Designing a nanobody against a bacterial DUF3253 protein

The target was a bacterial DUF3253 domain-containing protein, possibly just one domain of it.

Target sequence: MKPSRRQIERTLLALAAERGSDKTFCPSEAARRLAPHAWRECMPQIRGAAIRLVAAGKLRCAQRGREVDPTDARGPLRFSIPLP

The site comprised a helical stretch carrying Ile51, Arg52, Val54, Ala55 and Ala56, the adjoining Gly57 and Lys58, and an acidic loop from Glu67 to Asp72. The binder was a 126-residue nanobody, numbered sequentially along its chain.

Starting design: QVQLQESGGGLVQAGGSLRLSCAASGGTFSIRAMAWFRQAPGKAREFAAGINWRDGGTDYEDSVKGRFTISRDNAKNTMYLQMNSLKPEDTAVYYCAATGAYIGSRLSKPEKYAYWGKGTQVTVSS

Predicted starting complex, target first:
């Protein structure tokens, strides 16, 4: 069972809005919300959707407190609402 | 949403020049990079040139290096591609692309770009 691309995007954007400009979230939080019993299986789709939203300017991506290009970064990523 | 409009394509003889423009509009303040991609008939779309919107740094595909020059005008939200010494193999539809993502590496990956123009045809006759 796979969440749709639109469900994933909506959830990612909702998490960003809930956290505001001062906080971040990890993609597993979206995965757990969408598919609590199978969230690991959703991680590639969630990460892909988040990366696409960053490219669209709808999310910001950081790693260890520094903004990164999520298409090049390895390891844990954090997302947030874009800076004004 | 960001909208991209290309212009400046056309027919030119080998050795000639064209200048392409791509105007960005509609919520454009999130743009971090723009690029030109091209697609020849029967071929995959390929990177031609890109420009980092923040610092003006550029990247070029090897086959166009020295002949094409990418530039920008931040005040007009417009990117340009000056194409000199054109060859028949430059014949393609040229697409403008833009990304809101922070750029930490090469500009050539099409998956970095969320916004795409409809393309402008460049035809180089021999």
């Amino acid at each position: 069972m796979k969440p749709s691309r639109r469900q994933i995007e909506r959830t990612l954007l909702a998490l960003a809005a809930e956290r505001g400009s001062d906080k971040t979230f990890c993609p597993s939080e979206a995965a757990r919300r969408l598919a609590p019993h199978a969230w690991r299986e959703c991680m590639p789709q969630i990460r892909g959707a988040a990366i696409r939203l960053v490219a669209a300017g709808k999310l910001r991506c950081a790693q260890r407190g520094r903004e990164v290009d999520p298409t090049d970064a390895r390891g844990p990523l954090r997302f947030s609402i874009p800076l004004p | 949403q960001v909208q991209l409009q290309e212009s400046g394509g056309g027919l030119v003889q080998a050795g000639g020049s064209l200048r392409l423009s791509c105007a960005a509009s509609g919520g454009t303040f999130s743009i971090r990079a723009m690029a030109w991609f091209r697609q020849a008939p029967g071929k995959a779309r390929e990177f031609a040139a890109g420009i980092n919107w923040r610092d003006g740094g550029t990247d070029y595909e090897d086959s166009v290096k020295g002949r094409f020059t990418i530039s920008r005008d931040n005040a007009k939200n417009t990117m340009y591609l000056q194409m000199n010494s054109l060859k028949p193999e430059d014949t393609a539809v040229y697409y403008c692309a833009a990304t809101g993502a922070y750029i930490g590496s090469r500009l050539s990956k099409p998956e970095k770009y969320a916004y795409w123009g409809k393309g402008t045809q460049v035809t180089v006759s021999s």

All structures and changes in binding were computed, and none was confirmed by measurement. The starting binder engaged mostly through CDR3, with one salt bridge from Arg32 in CDR1 to the target's Glu67. Each round modified the running best and was compared with it.

The first round put proline in place of the binder's Tyr102, which lay against the target's Glu67, Val68 and Asp69. The predicted effect on binding was positive, and proline was kept. It touched the same three residues, while the binder's Lys112 stopped packing against the target's Thr71. The contacts did not explain the gain, though proline may have stiffened CDR3.

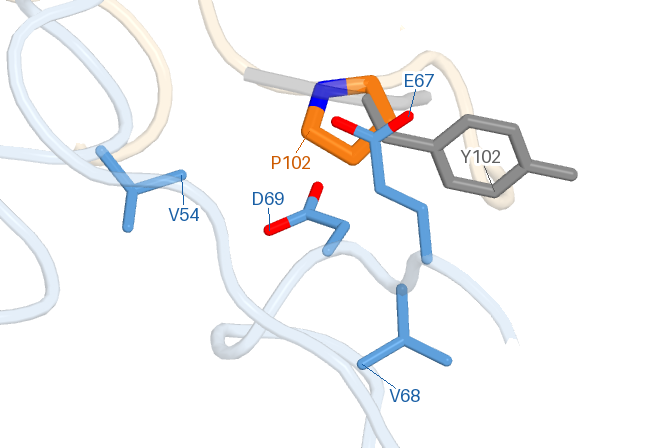
Proline (orange) in place of Tyr102 (gray), with the target's Val54 and Glu67 to Asp69 (blue). Throughout, dashed lines are the polar contacts of just the one model drawn; only those that persist from model to model count as bonds in the text.

Next came arginine in place of the binder's Ala101, which touched the target's Val54 and shared a backbone hydrogen bond with it. If the binder took this on, its engagement was expected to be severely impaired. No reliable pose emerged, perhaps because a charged group was poorly suited to the nonpolar surface around that valine.

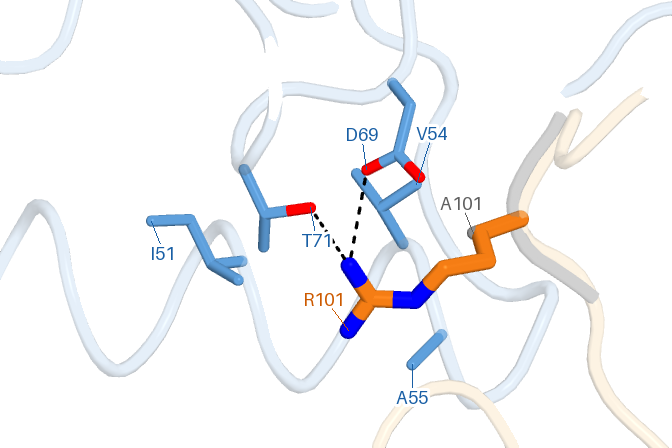
Arginine in place of Ala101, near the target's Val54, Ala55 and Asp69.

One round combined serine in place of Gly100, arginine in place of Ala101 and arginine in place of Lys109. The old residues had bonded, respectively, with the target's Ala55 backbone, Val54 backbone and Asp72 carboxylate. Once all three were in the sequence, predicted affinity was far lower, and the binder could not be placed with confidence. Arg101 had done similar harm alone, so the other two could not be judged.

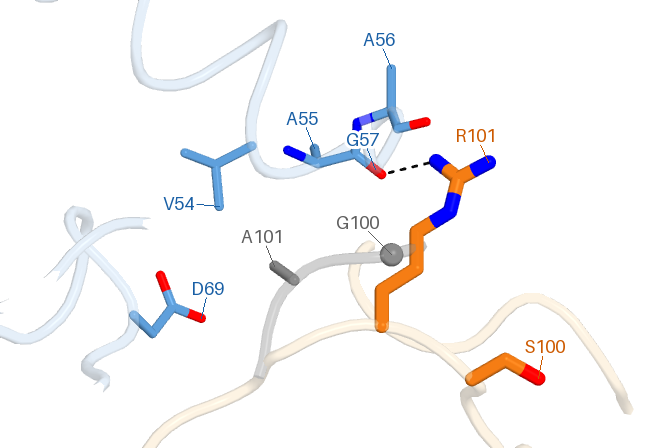
Serine in place of Gly100 and arginine in place of Ala101, near the target's Val54 to Gly57.

Lysine was tried in place of the binder's Tyr115, which rested on the target's Ala56 and hydrogen-bonded to its backbone. Taken on its own, this appeared to disfavor predicted binding strongly. The model found no dependable pose. A flexible, charged chain probably could not replace a ring that offered both packing and a polar contact.

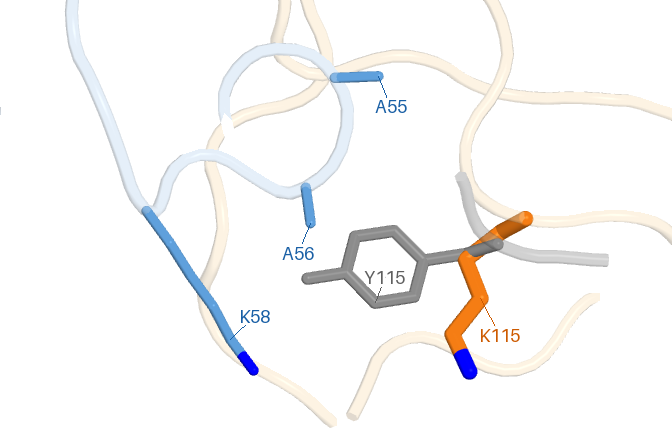
Lysine in place of Tyr115, near the target's Ala56 and Lys58.

Aspartate then went in place of the same Tyr115, the partner of the target's Ala56. Computed affinity went sharply down. Asp115 made no lasting contact, and the binder's Lys112 lost its salt bridge to the target's Asp72. Since both charges fared badly, the missing tyrosine was the likelier cause.

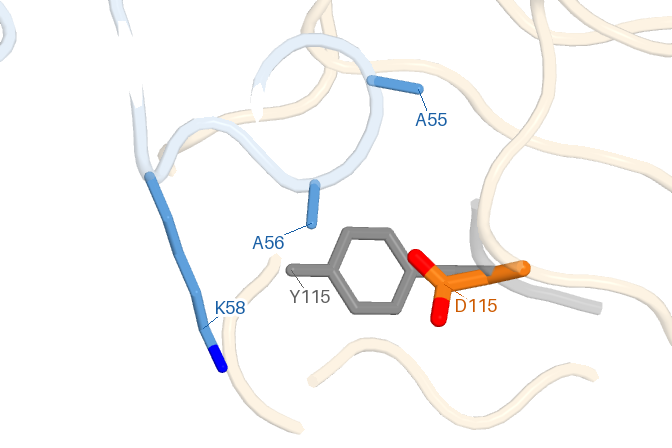
Aspartate in place of Tyr115, near the target's Ala56 and Lys58.

Asparagine was put in place of the binder's Tyr113, which only grazed the target's Ala55. With it, the design ranked far below the running best in predicted binding, and its pose was uncertain. So slight a contact could not explain this; the ring may have supported the fold of CDR3.

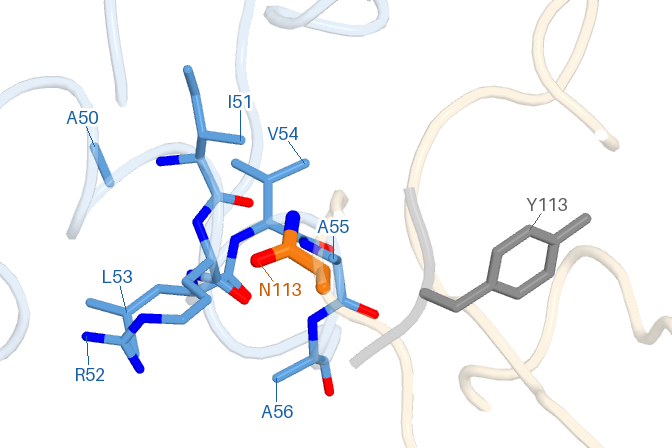
Asparagine in place of Tyr113, overlaid on the earlier pose near the target's Ala55.

Methionine was tried in place of the binder's Ala101, still paired with the target's Val54. The modelled effect on binding was positive, and methionine was carried forward. It packed against the target's Val54, Ala55, Asp69, Pro70 and Thr71, though the backbone bond was no longer seen. The salt bridge to the target's Asp72 passed from the binder's Lys109 to Arg106. A flexible, uncharged chain apparently filled the space between helix and loop, suggesting that length alone had not been arginine's problem.

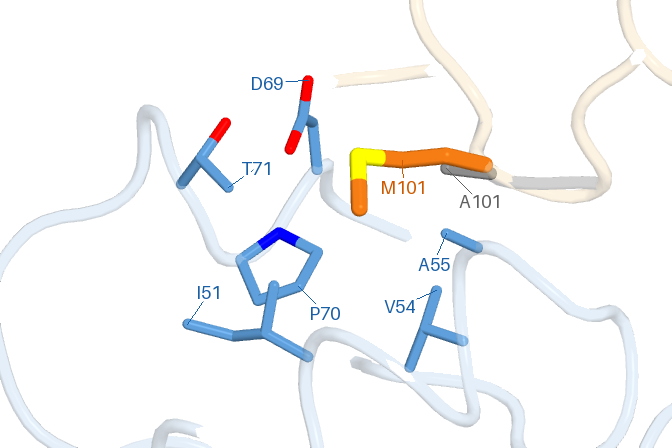
Methionine in place of Ala101, among the target's Val54, Ala55 and Asp69 to Thr71.

Another round combined alanine in place of Gly100, isoleucine in place of Pro102 and phenylalanine in place of Ala114. On the target, the glycine had bonded to the Ala55 backbone, the proline had touched Glu67 to Asp69, and the alanine had touched Ala55 and Ala56. If the binder took on this set, its engagement was predicted to be enhanced, so all three were kept.

Ala100 retained the backbone bond, Ile102 touched only the target's Glu67 and Val68, and Phe114 extended its packing to the target's Arg52. The binder's Gly104 gained a backbone hydrogen bond to the target's Asp69, and Ser105 gained backbone and side-chain bonds to Asp72, while Lys112 lost one to Thr71. CDR3 may have seated more closely, but no single change could be credited.

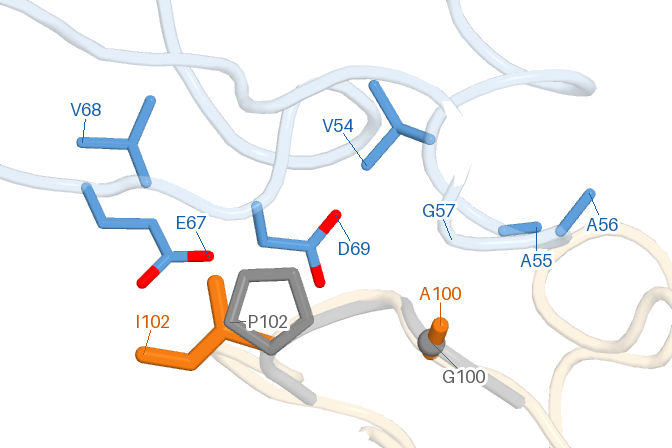
Alanine in place of Gly100 and isoleucine in place of Pro102, near the target's Ala55, Glu67 and Val68.

In CDR1, valine went in place of the binder's Ser30, which had no consistent contact with the target. Once it was in the sequence, predicted affinity was essentially unchanged, and serine stayed. Valine made no lasting contact either, so the position probably lay outside the interface.

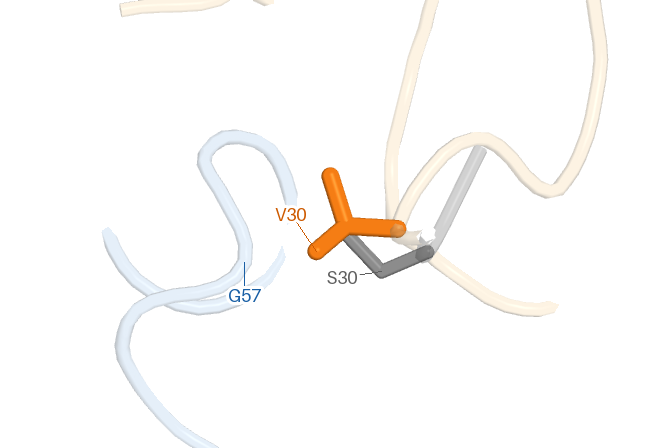
Valine in place of Ser30, with the target's Gly57.

Tryptophan was tried in place of the binder's Ala100, whose backbone bonded to the target's Ala55. Taken alone, it appeared to disfavor modelled binding heavily, and no convincing complex formed. Two backbones in such close contact probably left no room for an indole ring.

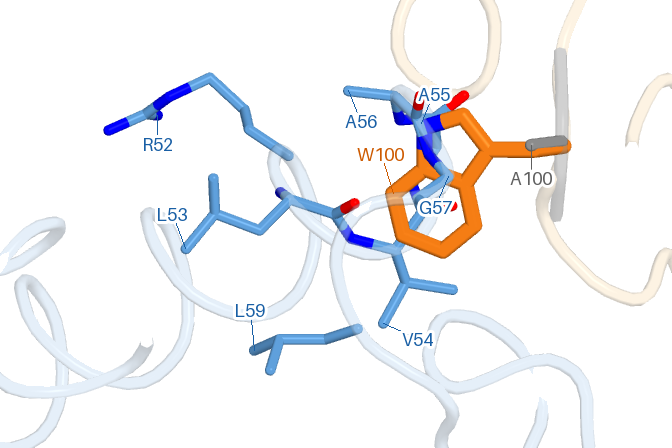
Tryptophan in place of Ala100, overlaid on the earlier pose near the target's Val54 to Gly57.

Phenylalanine went in place of the binder's Thr99, which just brushed the target's Ala55. Predicted affinity fell steeply, and the pose became unreliable. The old contact explained little, though a large ring might have distorted the base of CDR3.

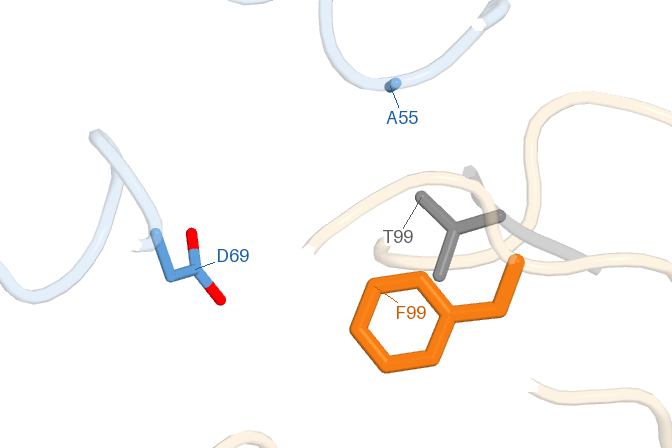
Phenylalanine in place of Thr99, with the target's Ala55 and Asp69.

Tyrosine was put in place of the binder's Phe114, which lay against the target's Arg52, Ala55 and Ala56. With it, the design ranked alongside the running best in predicted binding, and phenylalanine stayed. Tyrosine still covered both alanines but not Arg52, suggesting that the arginine contact was dispensable.

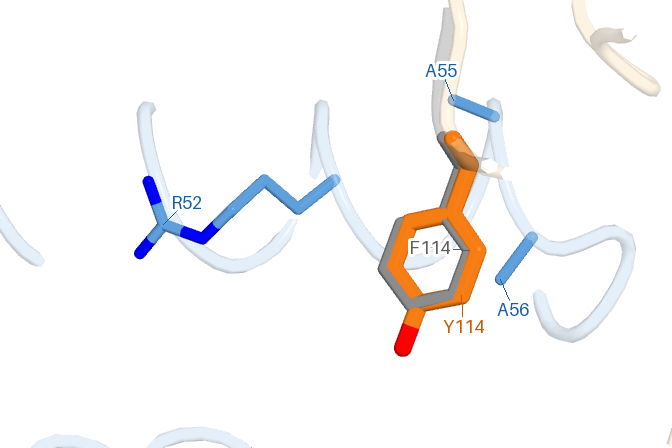
Tyrosine in place of Phe114, beside the target's Arg52, Ala55 and Ala56.

A further round combined glutamate in place of Ala100, glutamate in place of Lys112 and glutamine in place of Tyr115. The alanine and tyrosine had bonded to the target's Ala55 and Ala56, and the lysine had bridged its Asp69 and Asp72 while touching Thr71. The predicted effect on binding was strongly negative, with no trustworthy pose. Glu112 would plausibly repel the two aspartates, but any of the three changes could have contributed.

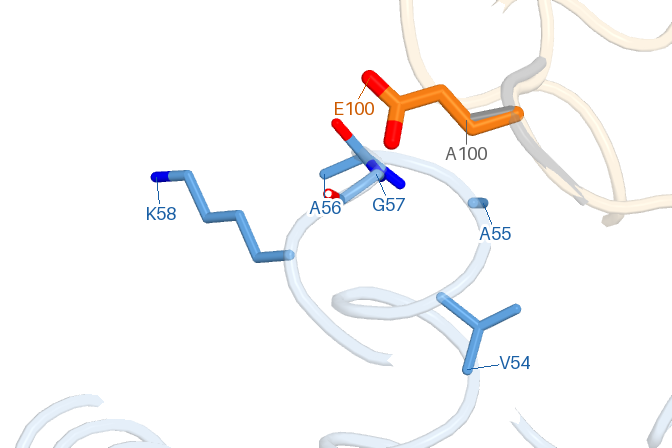
Glutamate in place of Ala100, overlaid on the earlier pose near the target's Val54 to Lys58.

Valine alone then went in place of the binder's Lys112, the partner of the target's Asp69, Thr71 and Asp72. If the binder took this on, its engagement was expected to be greatly impaired. Valine merely skimmed the target's Ala55 and Thr71, and both salt bridges vanished. The binder's Met101 and Gly104 lost contact with Asp69, and Ser105 lost its backbone bond to Asp72, although Arg106 now packed there. The lysine's charge had probably anchored CDR3 to the acidic loop.

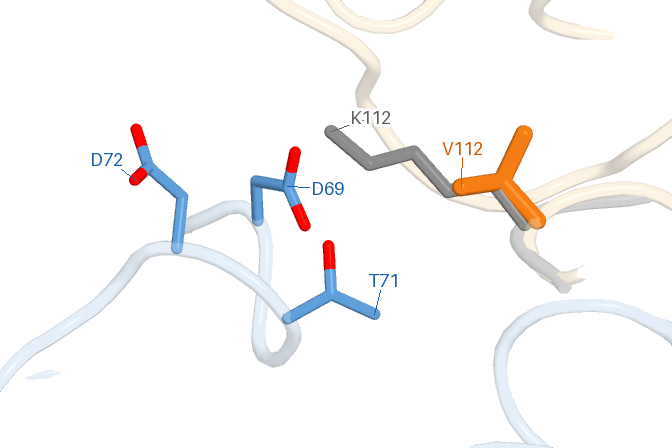
Valine in place of Lys112, near the target's Asp69, Thr71 and Asp72.

Valine was also tried in place of the binder's Ala100, the backbone partner of the target's Ala55. Once it was in the sequence, computed affinity was far lower, and no secure pose was found. Even a modest branched side chain seemed too large here.

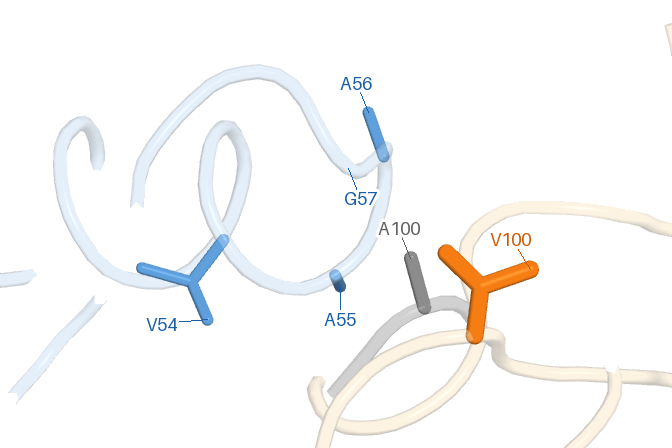
Valine in place of Ala100, near the target's Val54 to Gly57.

Another set put tyrosine in place of Met101, tyrosine in place of Gly104 and isoleucine in place of Tyr115. The methionine had spanned the target's helix and loop, the glycine had bonded to its Asp69, and the tyrosine had held its Ala56. Taken together, the changes appeared to disfavor predicted binding strongly, leaving the pose unresolved. Crowding by the new rings and loss of the old one were inseparable explanations.

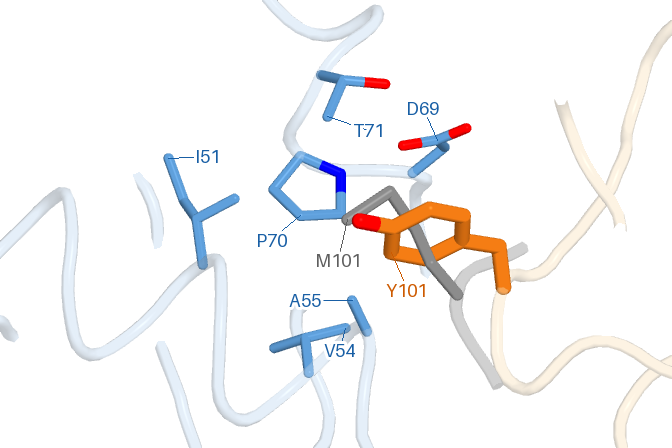
Tyrosine in place of Met101, near the target's Val54, Ala55 and Asp69 to Thr71.

Proline was tried in place of the binder's Met101, which packed against the target's Val54, Ala55 and Asp69 to Thr71. Modelled affinity dropped sharply, with no credible pose. Proline lacks methionine's reach, but so had the original alanine, so its constrained backbone and missing amide hydrogen probably mattered too.

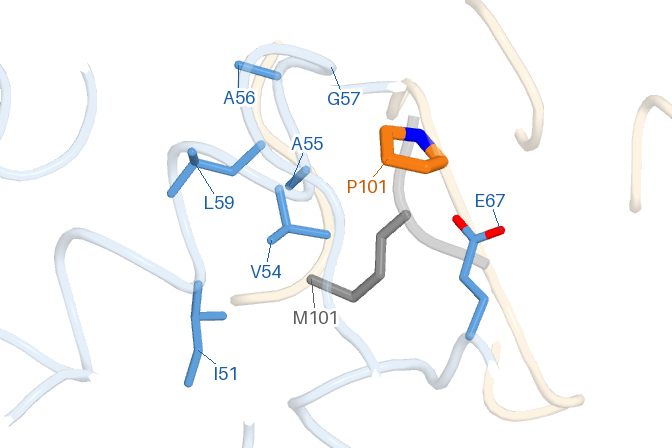
Proline in place of Met101, near the target's Val54, Ala55 and Glu67.

The best design overall carried Ala100, Met101, Ile102 and Phe114. It ranked far above the start in predicted binding, and its modelled interface was confident.

Final design: QVQLQESGGGLVQAGGSLRLSCAASGGTFSIRAMAWFRQAPGKAREFAAGINWRDGGTDYEDSVKGRFTISRDNAKNTMYLQMNSLKPEDTAVYYCAATAMIIGSRLSKPEKYFYWGKGTQVTVSS

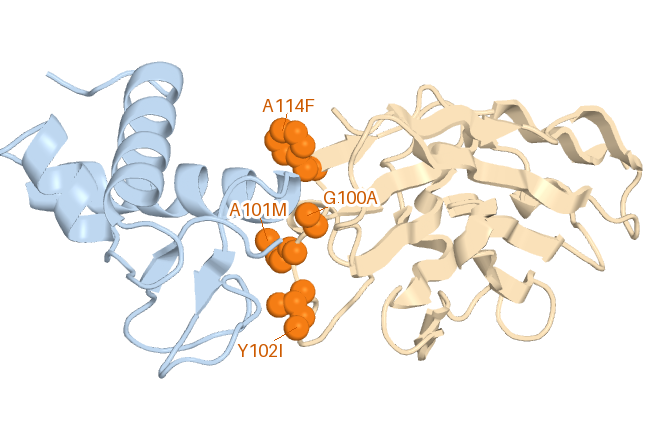
The final complex, with the target pale blue, the binder pale orange and the changed side chains as orange spheres.

Against the target's helix, the predictions favored a tiny residue at binder position 100, preserving the backbone bond to Ala55, and a flexible, nonpolar methionine at 101, reaching across to the loop. Either phenylalanine or tyrosine suited position 114, while 115 favored tyrosine against Ala56. Along the target's acidic loop, they favored Lys112 between Asp69 and Asp72, accompanied by hydrogen bonds from Gly104 and Ser105, nonpolar packing at 102 and the bridge from Arg32 to Glu67. They disfavored branching or bulk at binder position 100, arginine or proline at 101, charge at 115 and loss of the positive charge at 112. They also favored keeping Thr99 and Tyr113, despite how little either touched the target.